Side-chain swaps in a nanobody modelled against DinB

The binder covered a mostly helical surface of the damage-inducible protein DinB from Acidobacteriota, where polar and charged side chains lay beside aromatic and aliphatic ones. The binder was a 114-residue nanobody, numbered sequentially along its chain rather than by an antibody scheme. All structures and binding effects were computed, not measured.

Target: MAVTPEALRTHLDYTVWASRRLVNAASSLPAEELTRDFRSADHSILGTLVHVYAADRVWFGRIHGNPPARFIDPENDMRLEVLQNNWPALYKCWQEWASGLSEDSIGSKISYKDLKGNPYETPLWQIVLHVVNHGTHHRGQVSGFLRALGHTPPPVDLIAYYREISHATHK

Starting nanobody: QVQLQESGGGLVQAGGSLRLSCAASGSFSSYFAIGWYRQAPGKQREFVAISTSEQSFLAGSVKGRFTISRDNAKNTVYLQMNSLEPEDTAVYYCNVIKKSEEYWGQGTQVTVSA

Folding the sequences together gives this model.
């Protein structure tokens, strides 16, 4: 196997750590900055972070054979409160599930449909890596938006995470 | 602050059923996740189930025997435990996740006799 269950768990912990840091930064913004339109696909810092949350939610549903009916509920999902409460809850589900991963389970294929209804089969380990990488892609956009607003974004690089947990274990 | 009250524990024979309740009060929203954990004597606390606003997830050891459900009008989550086995004997705790912090109830004892 090209990847181990332990590596997948660690990268899930990383994506949780990185997302939380950016939600914390976003929570300090004035409302007009949080929702400022940068003319990107998801428009704002809020929209981009909600998109990552929504994608994490969809992938968890696909893995368990219970995908949500829609990607985003615009009336209920487009709120900082969702990022502060529902996203950590979803990440807890991901982490508790990941604690049971094995060499056999990560190679198993997951059957799902995309948003257009096209069927796919994808090995579980590839789905987990995609979830982390998708988050990293959009977190890069959010960091850029924060800098464009004149704020210094928090460090969210993977290597920064590895350095932080290495320092903690030497104490 | 969230306050949690568990109920529904007790003694039951193997093969029986119990329903646990966790009522949340105080500063509570339908967005909060409510979970169930258990701790048997001499063992570490282990995950049983969690209900978020839109999804639920159960541990593999209880899948097919337990179900989790939610009544948002009452701010209450239920754990239906069927086909109970002596190995299910534990103190069952509910928790709530709010802003990445966990809040815990006092626990309710479930005892399954052979």
């Amino acid at each position: 196997m090209a990847v181990t269950p332990e590596a997948l768990r660690t990268h899930l912990d990383y994506t949780v750590w990185a997302s939380r840091r950016l939600v914390n930064a976003a929570s300090s913004l004035p409302a007009e900055e949080l929702t400022r339109d940068f003319r990107s696909a998801d428009h704002s810092i809020l929209g981009t972070l909600v998109h990552v949350y929504a994608a994490d939610r969809v992938w968890f549903g696909r893995i368990h054979g219970n995908p949500p009916a829609r990607f985003i509920d615009p009336e209920n999902d487009m709120r900082l409160e969702v990022l502060q409460n529902n996203w950590p809850a979803l990440y807890k589900c991901w982490q508790e599930w990941a604690s049971g991963l094995s060499e056999d389970s990560i190679g198993s294929k997951i059957s799902y449909k995309d948003l257009k209804g096209n069927p796919y089969e994808t090995p579980l380990w590839q789905i987990v890596l995609h979830v982390v990488n998708h988050g990293t892609h959009h977190r890069g956009q959010v960091s850029g938006f924060l800098r464009a607003l004149g704020h210094t974004p928090p460090p969210v690089d993977l290597i920064a995470y590895y350095r932080e947990i290495s320092h903690a274990t030497h104490k | 602050q969230v306050q949690l009250q568990e109920s529904g524990g007790g003694l039951v024979q193997a093969g029986g059923s119990l329903r646990l309740s966790c009522a949340a009060s105080g500063s509570f929203s339908s967005y909060f996740a409510i979970g169930w954990y258990r701790q048997a004597p001499g063992k570490q606390r282990e995950f049983v189930a969690i209900s978020t606003s839109e999804q639920s997830f159960l541990a593999g050891s209880v899948k097919g025997r337990f179900t989790i459900s939610r009544d948002n009008a009452k701010n209450t989550v239920y754990l239906q435990m069927n086909s109970l086995e002596p190995e299910d004997t534990a103190v069952y705790y509910c928790n709530v996740i709010k802003k990445s912090e966990e809040y815990w109830g006092q626990g309710t004892q479930v005892t399954v006799s052979a």

At the start, CDR1 (Y31, F32, A33) rested on target N85, N86 and A89. In CDR2, E54 formed a salt bridge with target R57, while F57 lay against target F60, H64, E96 and W97. In CDR3, K99 and S100 reached target R20, Q84, N85 and P88, and E102 paired with target K92. Framework residues Y37 and F47 met target E96. Each round modified the baseline, meaning the best design so far.

Round 1. Relative to the baseline, F32→D + E54→Q + S100→G weakened the predicted association. Neutral Q54 gave up the salt bridge to target R57 and only grazed target Y53 and N86. G100 lost serine's hydrogen bond to target R20, while D32 stayed against target N85. Losing two polar links may have contributed, and the starting design was retained.

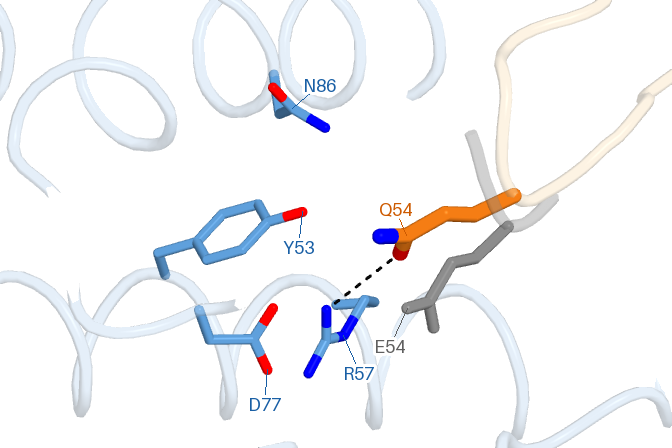
The E54→Q swap near target Y53, R57, D77 and N86, with the old side chain gray, the new one orange and target residues blue. The close-ups each come from a single predicted structure, whose polar contacts are dashed; some don't hold up in repeat predictions, and the text doesn't count them.

Round 2. Variant Y31→N + Q55→F + K99→G behaved as an improved binder in the model. In CDR2, glutamine had only brushed target R57, F60, G61 and L90, whereas F55 packed against all four, plausibly burying nonpolar surface. N31 added a hydrogen bond to target N86, although G99 lost backbone hydrogen bonds to target Q84 and N85. All three swaps entered the baseline.

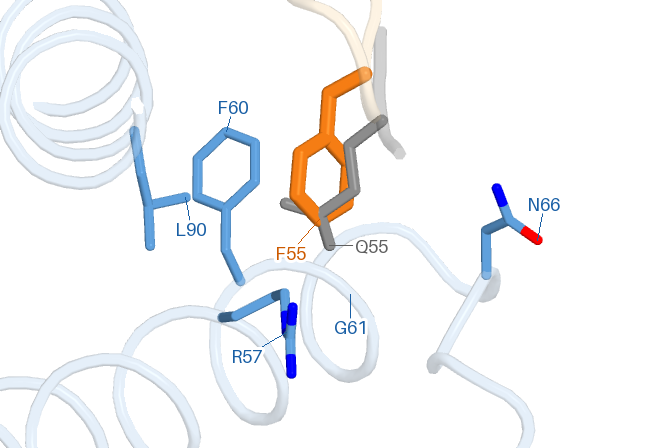
The Q55→F swap with target R57, F60, G61, N66 and L90.

Round 3. Following T52→Y + F55→W + G99→L, predicted binding was greatly reduced. Y52 moved from target A89 to R57 and N86, and W55 kept only target R57 among its former partners. L99 reached target Q84 and N85, but the binder shifted and N31 left target N86. Two enlarged CDR2 side chains may have crowded the site. The swaps were discarded.

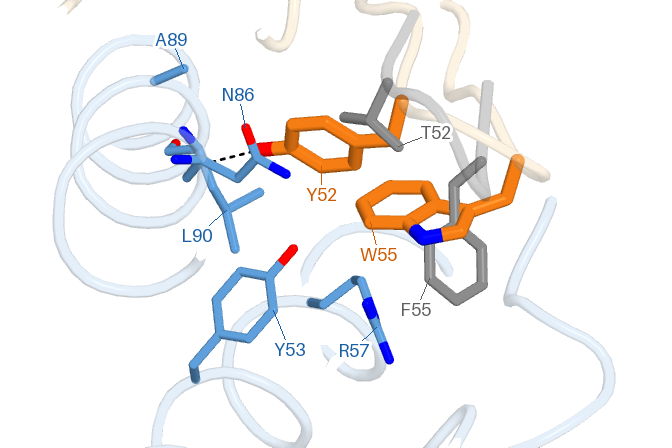
The F55→W and T52→Y swaps near target R57, N86 and L90, with the old binder laid onto the new pose.

Round 4. Predicted binding after A33→V + T52→I + I97→W was far worse than that of the baseline. All three side chains grew near target A89. V33 added target N86, I52 moved to target N86 and L90, and W97 in CDR3 exchanged target K92 for A89. The binder repositioned and lost its N31 and F32 contacts, suggesting little room for added bulk. The baseline stood.

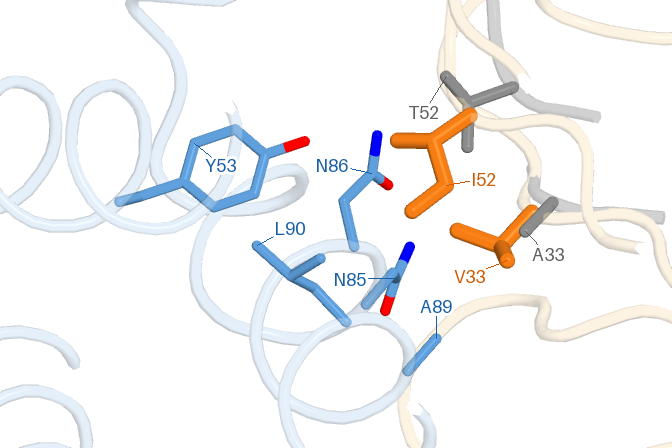
The T52→I and A33→V swaps near target N86, A89 and L90, with the old binder laid onto the new pose.

Round 5. For F32→Y + F55→K + G99→I, the computed verdict was a large loss. K55 traded the phenyl ring's broad packing for a hydrogen bond to the backbone of target N66. Y32 stayed on target N85, and I99 gained target R20, V23, Q84 and P88, but N31 detached from target N86. The new CDR3 contacts apparently could not compensate, and nothing was kept.

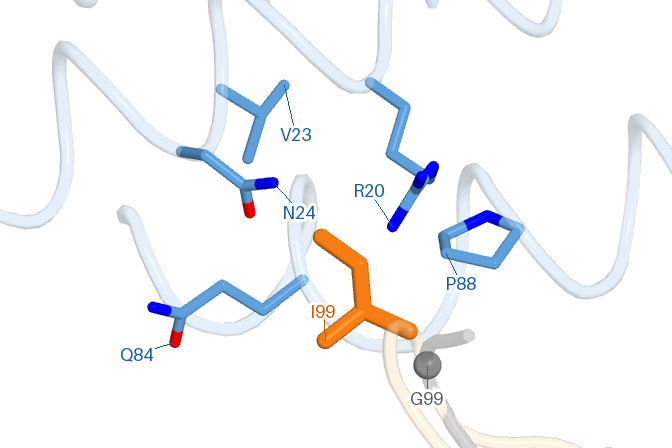
The G99→I swap with target R20, V23, Q84 and P88.

Round 6. Given S53→T + E54→I + S100→R, predicted binding dropped sharply. I54 still touched target R57 but could form neither the salt bridge nor glutamate's hydrogen bond to target Y53. T53 lost serine's faint contact with target N86, and R100 placed a positive charge beside target R20. Lost polar bonds and repulsion were both plausible causes. The variant was set aside.

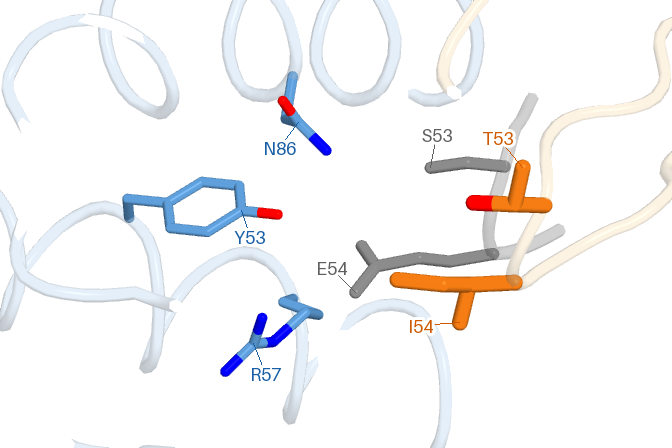
The E54→I and S53→T swaps near target Y53, R57 and N86.

Round 7. Relative to the baseline, N31→E + T52→K + E54→W greatly weakened the predicted association. No reliable binding arrangement emerged, so new contacts could not be assigned. The swaps replaced the binder residues bonded to target N86, Y53 and R57, and put a long, charged chain where threonine had met target A89. None was carried forward.

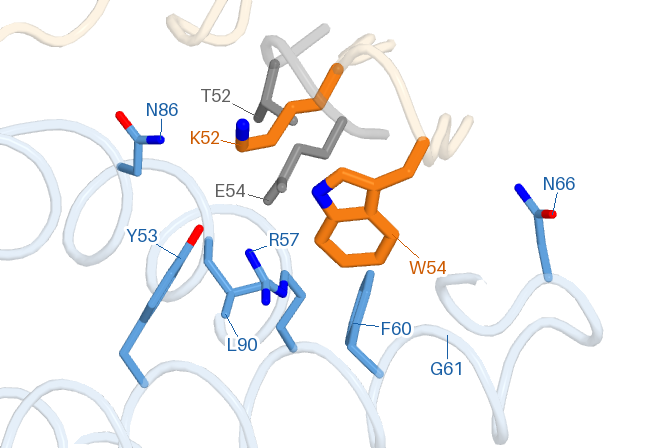
The E54→W and T52→K swaps near target Y53, R57 and N86.

Round 8. Variant N31→P + F32→P + F57→G behaved as a severely compromised binder in the model, and its placement was uncertain. Glycine removed the ring that had covered target H64, E96 and W97. Consecutive prolines may also have distorted CDR1, which had contacted target N85 and N86. The baseline was unchanged.

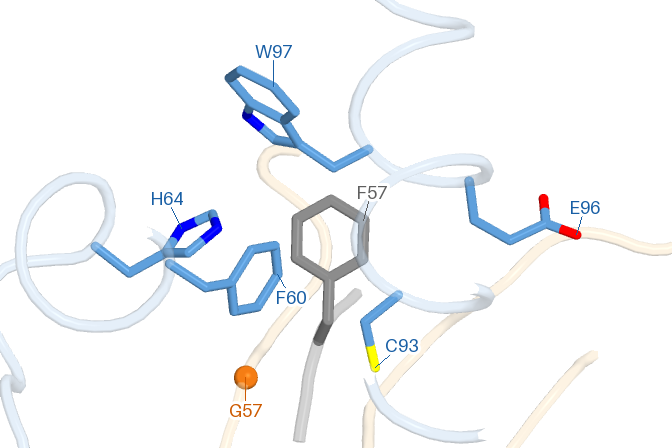
The F57→G swap with target F60, H64, E96 and W97.

Round 9. Following T52→A + F57→W + G99→R, predicted binding was much reduced. A52 remained on target A89, W57 exchanged target E96 for F60, and R99 reached target Q84 and N85. Binder E54 lost its hydrogen bond to target Y53, while S53 gained one to target N86. These modest changes did not explain so large a loss. The swaps were rejected.

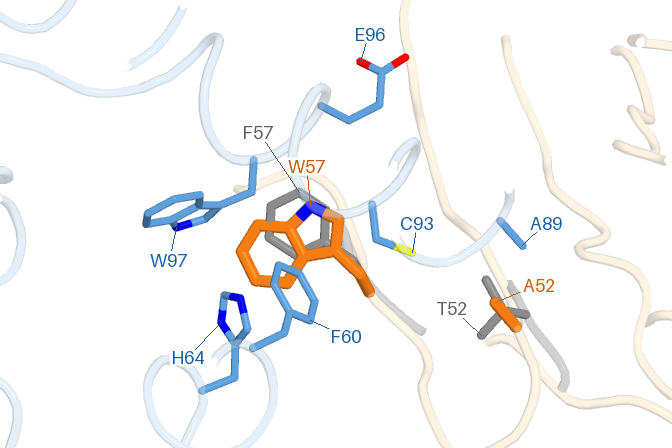
The F57→W and T52→A swaps with target F60, H64, A89 and W97.

Round 10. Predicted binding after A33→S + T52→V + F55→L was far below that of the baseline. S33 held target A89 only loosely, and V52 moved from it to target Y53 and N86. L55 kept target R57 and reached P68 but left F60, G61 and L90. The binder shifted and shed its N31 and F32 contacts. Hydrophobicity alone seemed insufficient at 55, and the baseline remained.

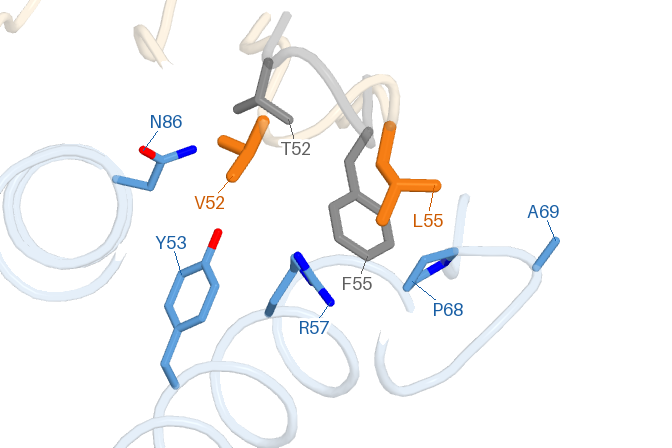
The F55→L and T52→V swaps near target Y53, R57, P68 and N86, with the old binder laid onto the new pose.

Round 11. For F32→K + E54→Q + S100→D, the computed verdict was a loss. K32 stayed on target N85, Q54 replaced its salt bridge with hydrogen bonds to target Y53, R57, D77 and N86, and D100 paired with target R20. However, the binder moved, breaking the bonds from N31 to target N86 and from Y37 to target E96. Those losses may have outweighed the local gains. Nothing was adopted.

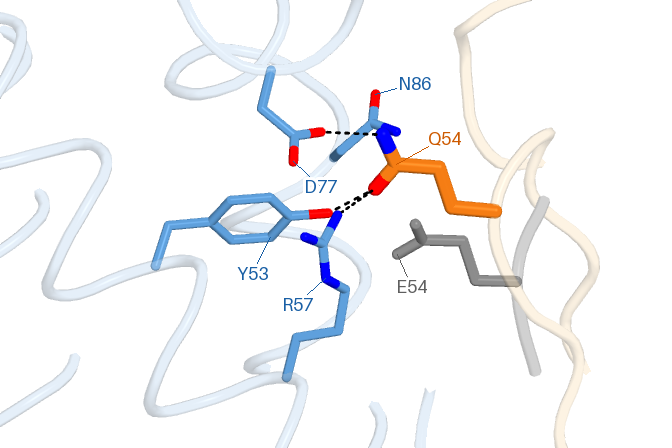
The E54→Q swap with target Y53, R57, D77 and N86.

Round 12. Given I34→V + F57→Y + S100→G, predicted binding rose. Y57 retained target H64 and E96, adding F60 and C93 in place of W97. G100 exchanged a faint contact with target R20 for a backbone-to-backbone hydrogen bond with target Q84, perhaps aided by glycine's flexibility. Position 34 had no persistent contact before or after. The binder resettled, with N31 leaving target N86 to bond with R79, E81 and N85. This variant became the baseline.

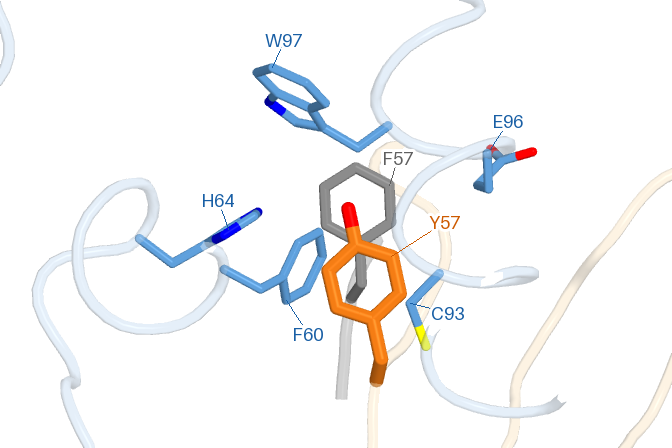
The F57→Y swap with target F60, H64, C93, E96 and W97.

Round 13. Relative to the baseline, F32→Y + I50→L + Y57→F greatly weakened the predicted association. Y32 lost a marginal contact with target N85, and F55 left target A89. Yet both CDR2 replacements kept their partners, with L50 adding target C93 and F57 adding target W97. The contacts offered no clear explanation, and the swaps were dropped.

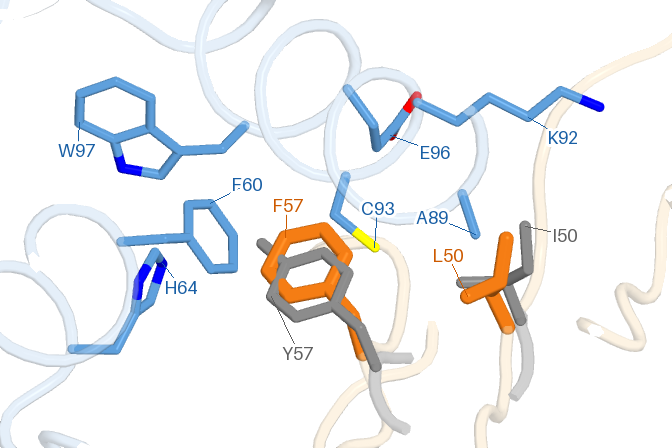
The Y57→F and I50→L swaps with target F60, H64, K92, C93 and W97.

Round 14. Variant F32→R + Y57→G + G100→R behaved as a badly compromised binder in the model, with no dependable placement. As in round 8, glycine removed the ring that covered target H64 and its neighbors. Arginines replaced F32, near target N85, and the glycine bonded to target Q84. Their separate effects could not be resolved, and the baseline held.

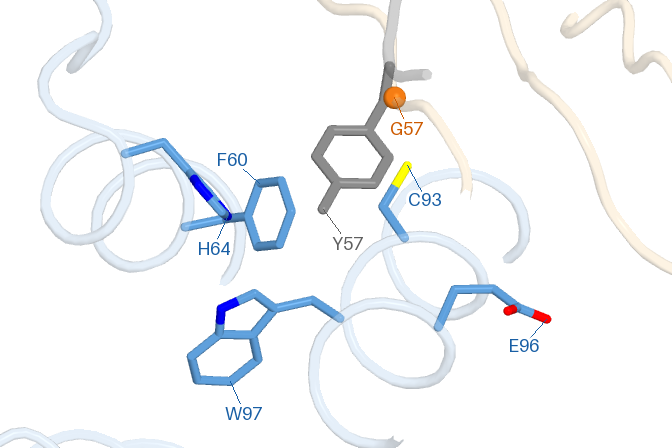
The Y57→G swap with target F60, H64, C93 and E96.

Round 15. Following N31→L + Y57→F + G99→K, predicted binding was strongly reduced. L31 still touched target E81 but lost the hydrogen bonds to target R79, E81 and N85, a plausible cost of removing the amide. F57 exchanged target H64 for W97. K99 kept the backbone bond to target N85 and added Q84, while F55 and I97 left target A89. The variant was discarded.

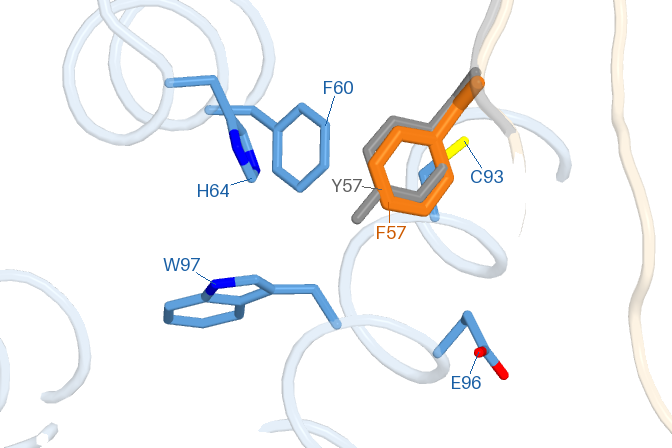
The Y57→F swap with target F60, H64, E96 and W97.

Round 16. Predicted binding after T52→D + S53→Y + G100→A was far worse than that of the baseline. D52 turned a packing contact with target N86 into a hydrogen bond, but binder Y53 found no lasting partner. A100 lost the backbone bond to target Q84, suggesting that even a methyl group interfered. The binder shifted, separating N31 from target E81 and N85. No swap was retained.

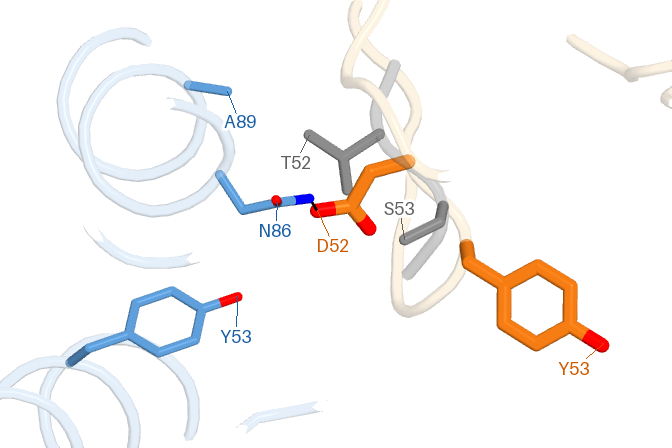
The S53→Y and T52→D swaps near target Y53, N86 and A89, with the two replacements shown together.

Round 17. For F32→D + S53→N + E54→Q, the computed verdict was a gain. D32 and N53 turned marginal contacts into hydrogen bonds with target N85 and N86, respectively, although D32 lay near the like-charged target E81. Q54 surrendered the salt bridge but bonded to target Y53, R57, D77 and N86. Its amide, both donor and acceptor, also removed the charge conflict with target D77. Because D32 and Q54 had appeared in the losing round 1, their value probably depended on context. All three swaps were kept.

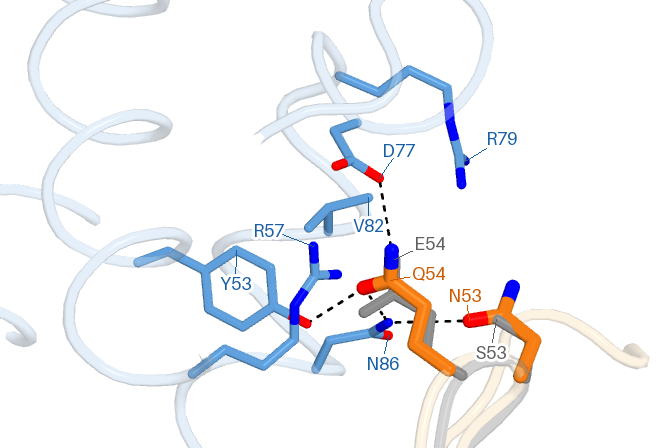
The E54→Q and S53→N swaps with target Y53, R57, D77 and N86.

The round 17 design was the best overall, with a confidently modelled interface and predicted binding far better than at the start. It carried Y31→N + F32→D + I34→V + S53→N + E54→Q + Q55→F + F57→Y + K99→G + S100→G.

Final nanobody: QVQLQESGGGLVQAGGSLRLSCAASGSFSSNDAVGWYRQAPGKQREFVAISTNQFSYLAGSVKGRFTISRDNAKNTVYLQMNSLEPEDTAVYYCNVIKGGEEYWGQGTQVTVSA

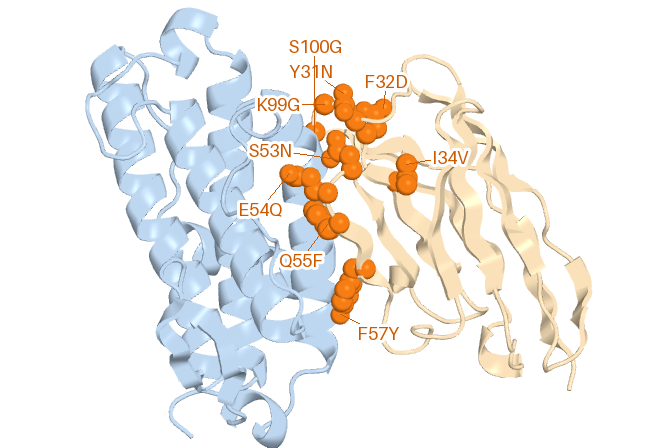
The final complex, with the target pale blue, the binder pale orange and side chains that differ from the start shown as orange spheres.

No swap was tested alone, so the preferences inferred here rest on combinations. The predictions favored compact hydrogen-bonding side chains along the target's polar patch: binder N31 and D32 at target E81 and N85, N53 at target N86, and Q54 between target Y53, R57, D77 and N86. They also favored two aromatic rings, binder F55 on target N86, A89 and L90, and Y57 on target F60, H64 and C93. Glycines at 99 and 100 supplied backbone bonds to target N85 and Q84. Among the retained starting residues, I50 and I97 covered target A89 and K92, F47 met target E96, and E102 paired with target K92.

The predictions disfavored every variant that replaced T52, F55 or Y57, restored a side chain at 99, or put arginine at 100 or a hydrophobic residue at 31 or 54. Overall, they favored hydrogen bonds around target Q84 to N86 and two well-fitted rings in CDR2, while avoiding added bulk near target A89.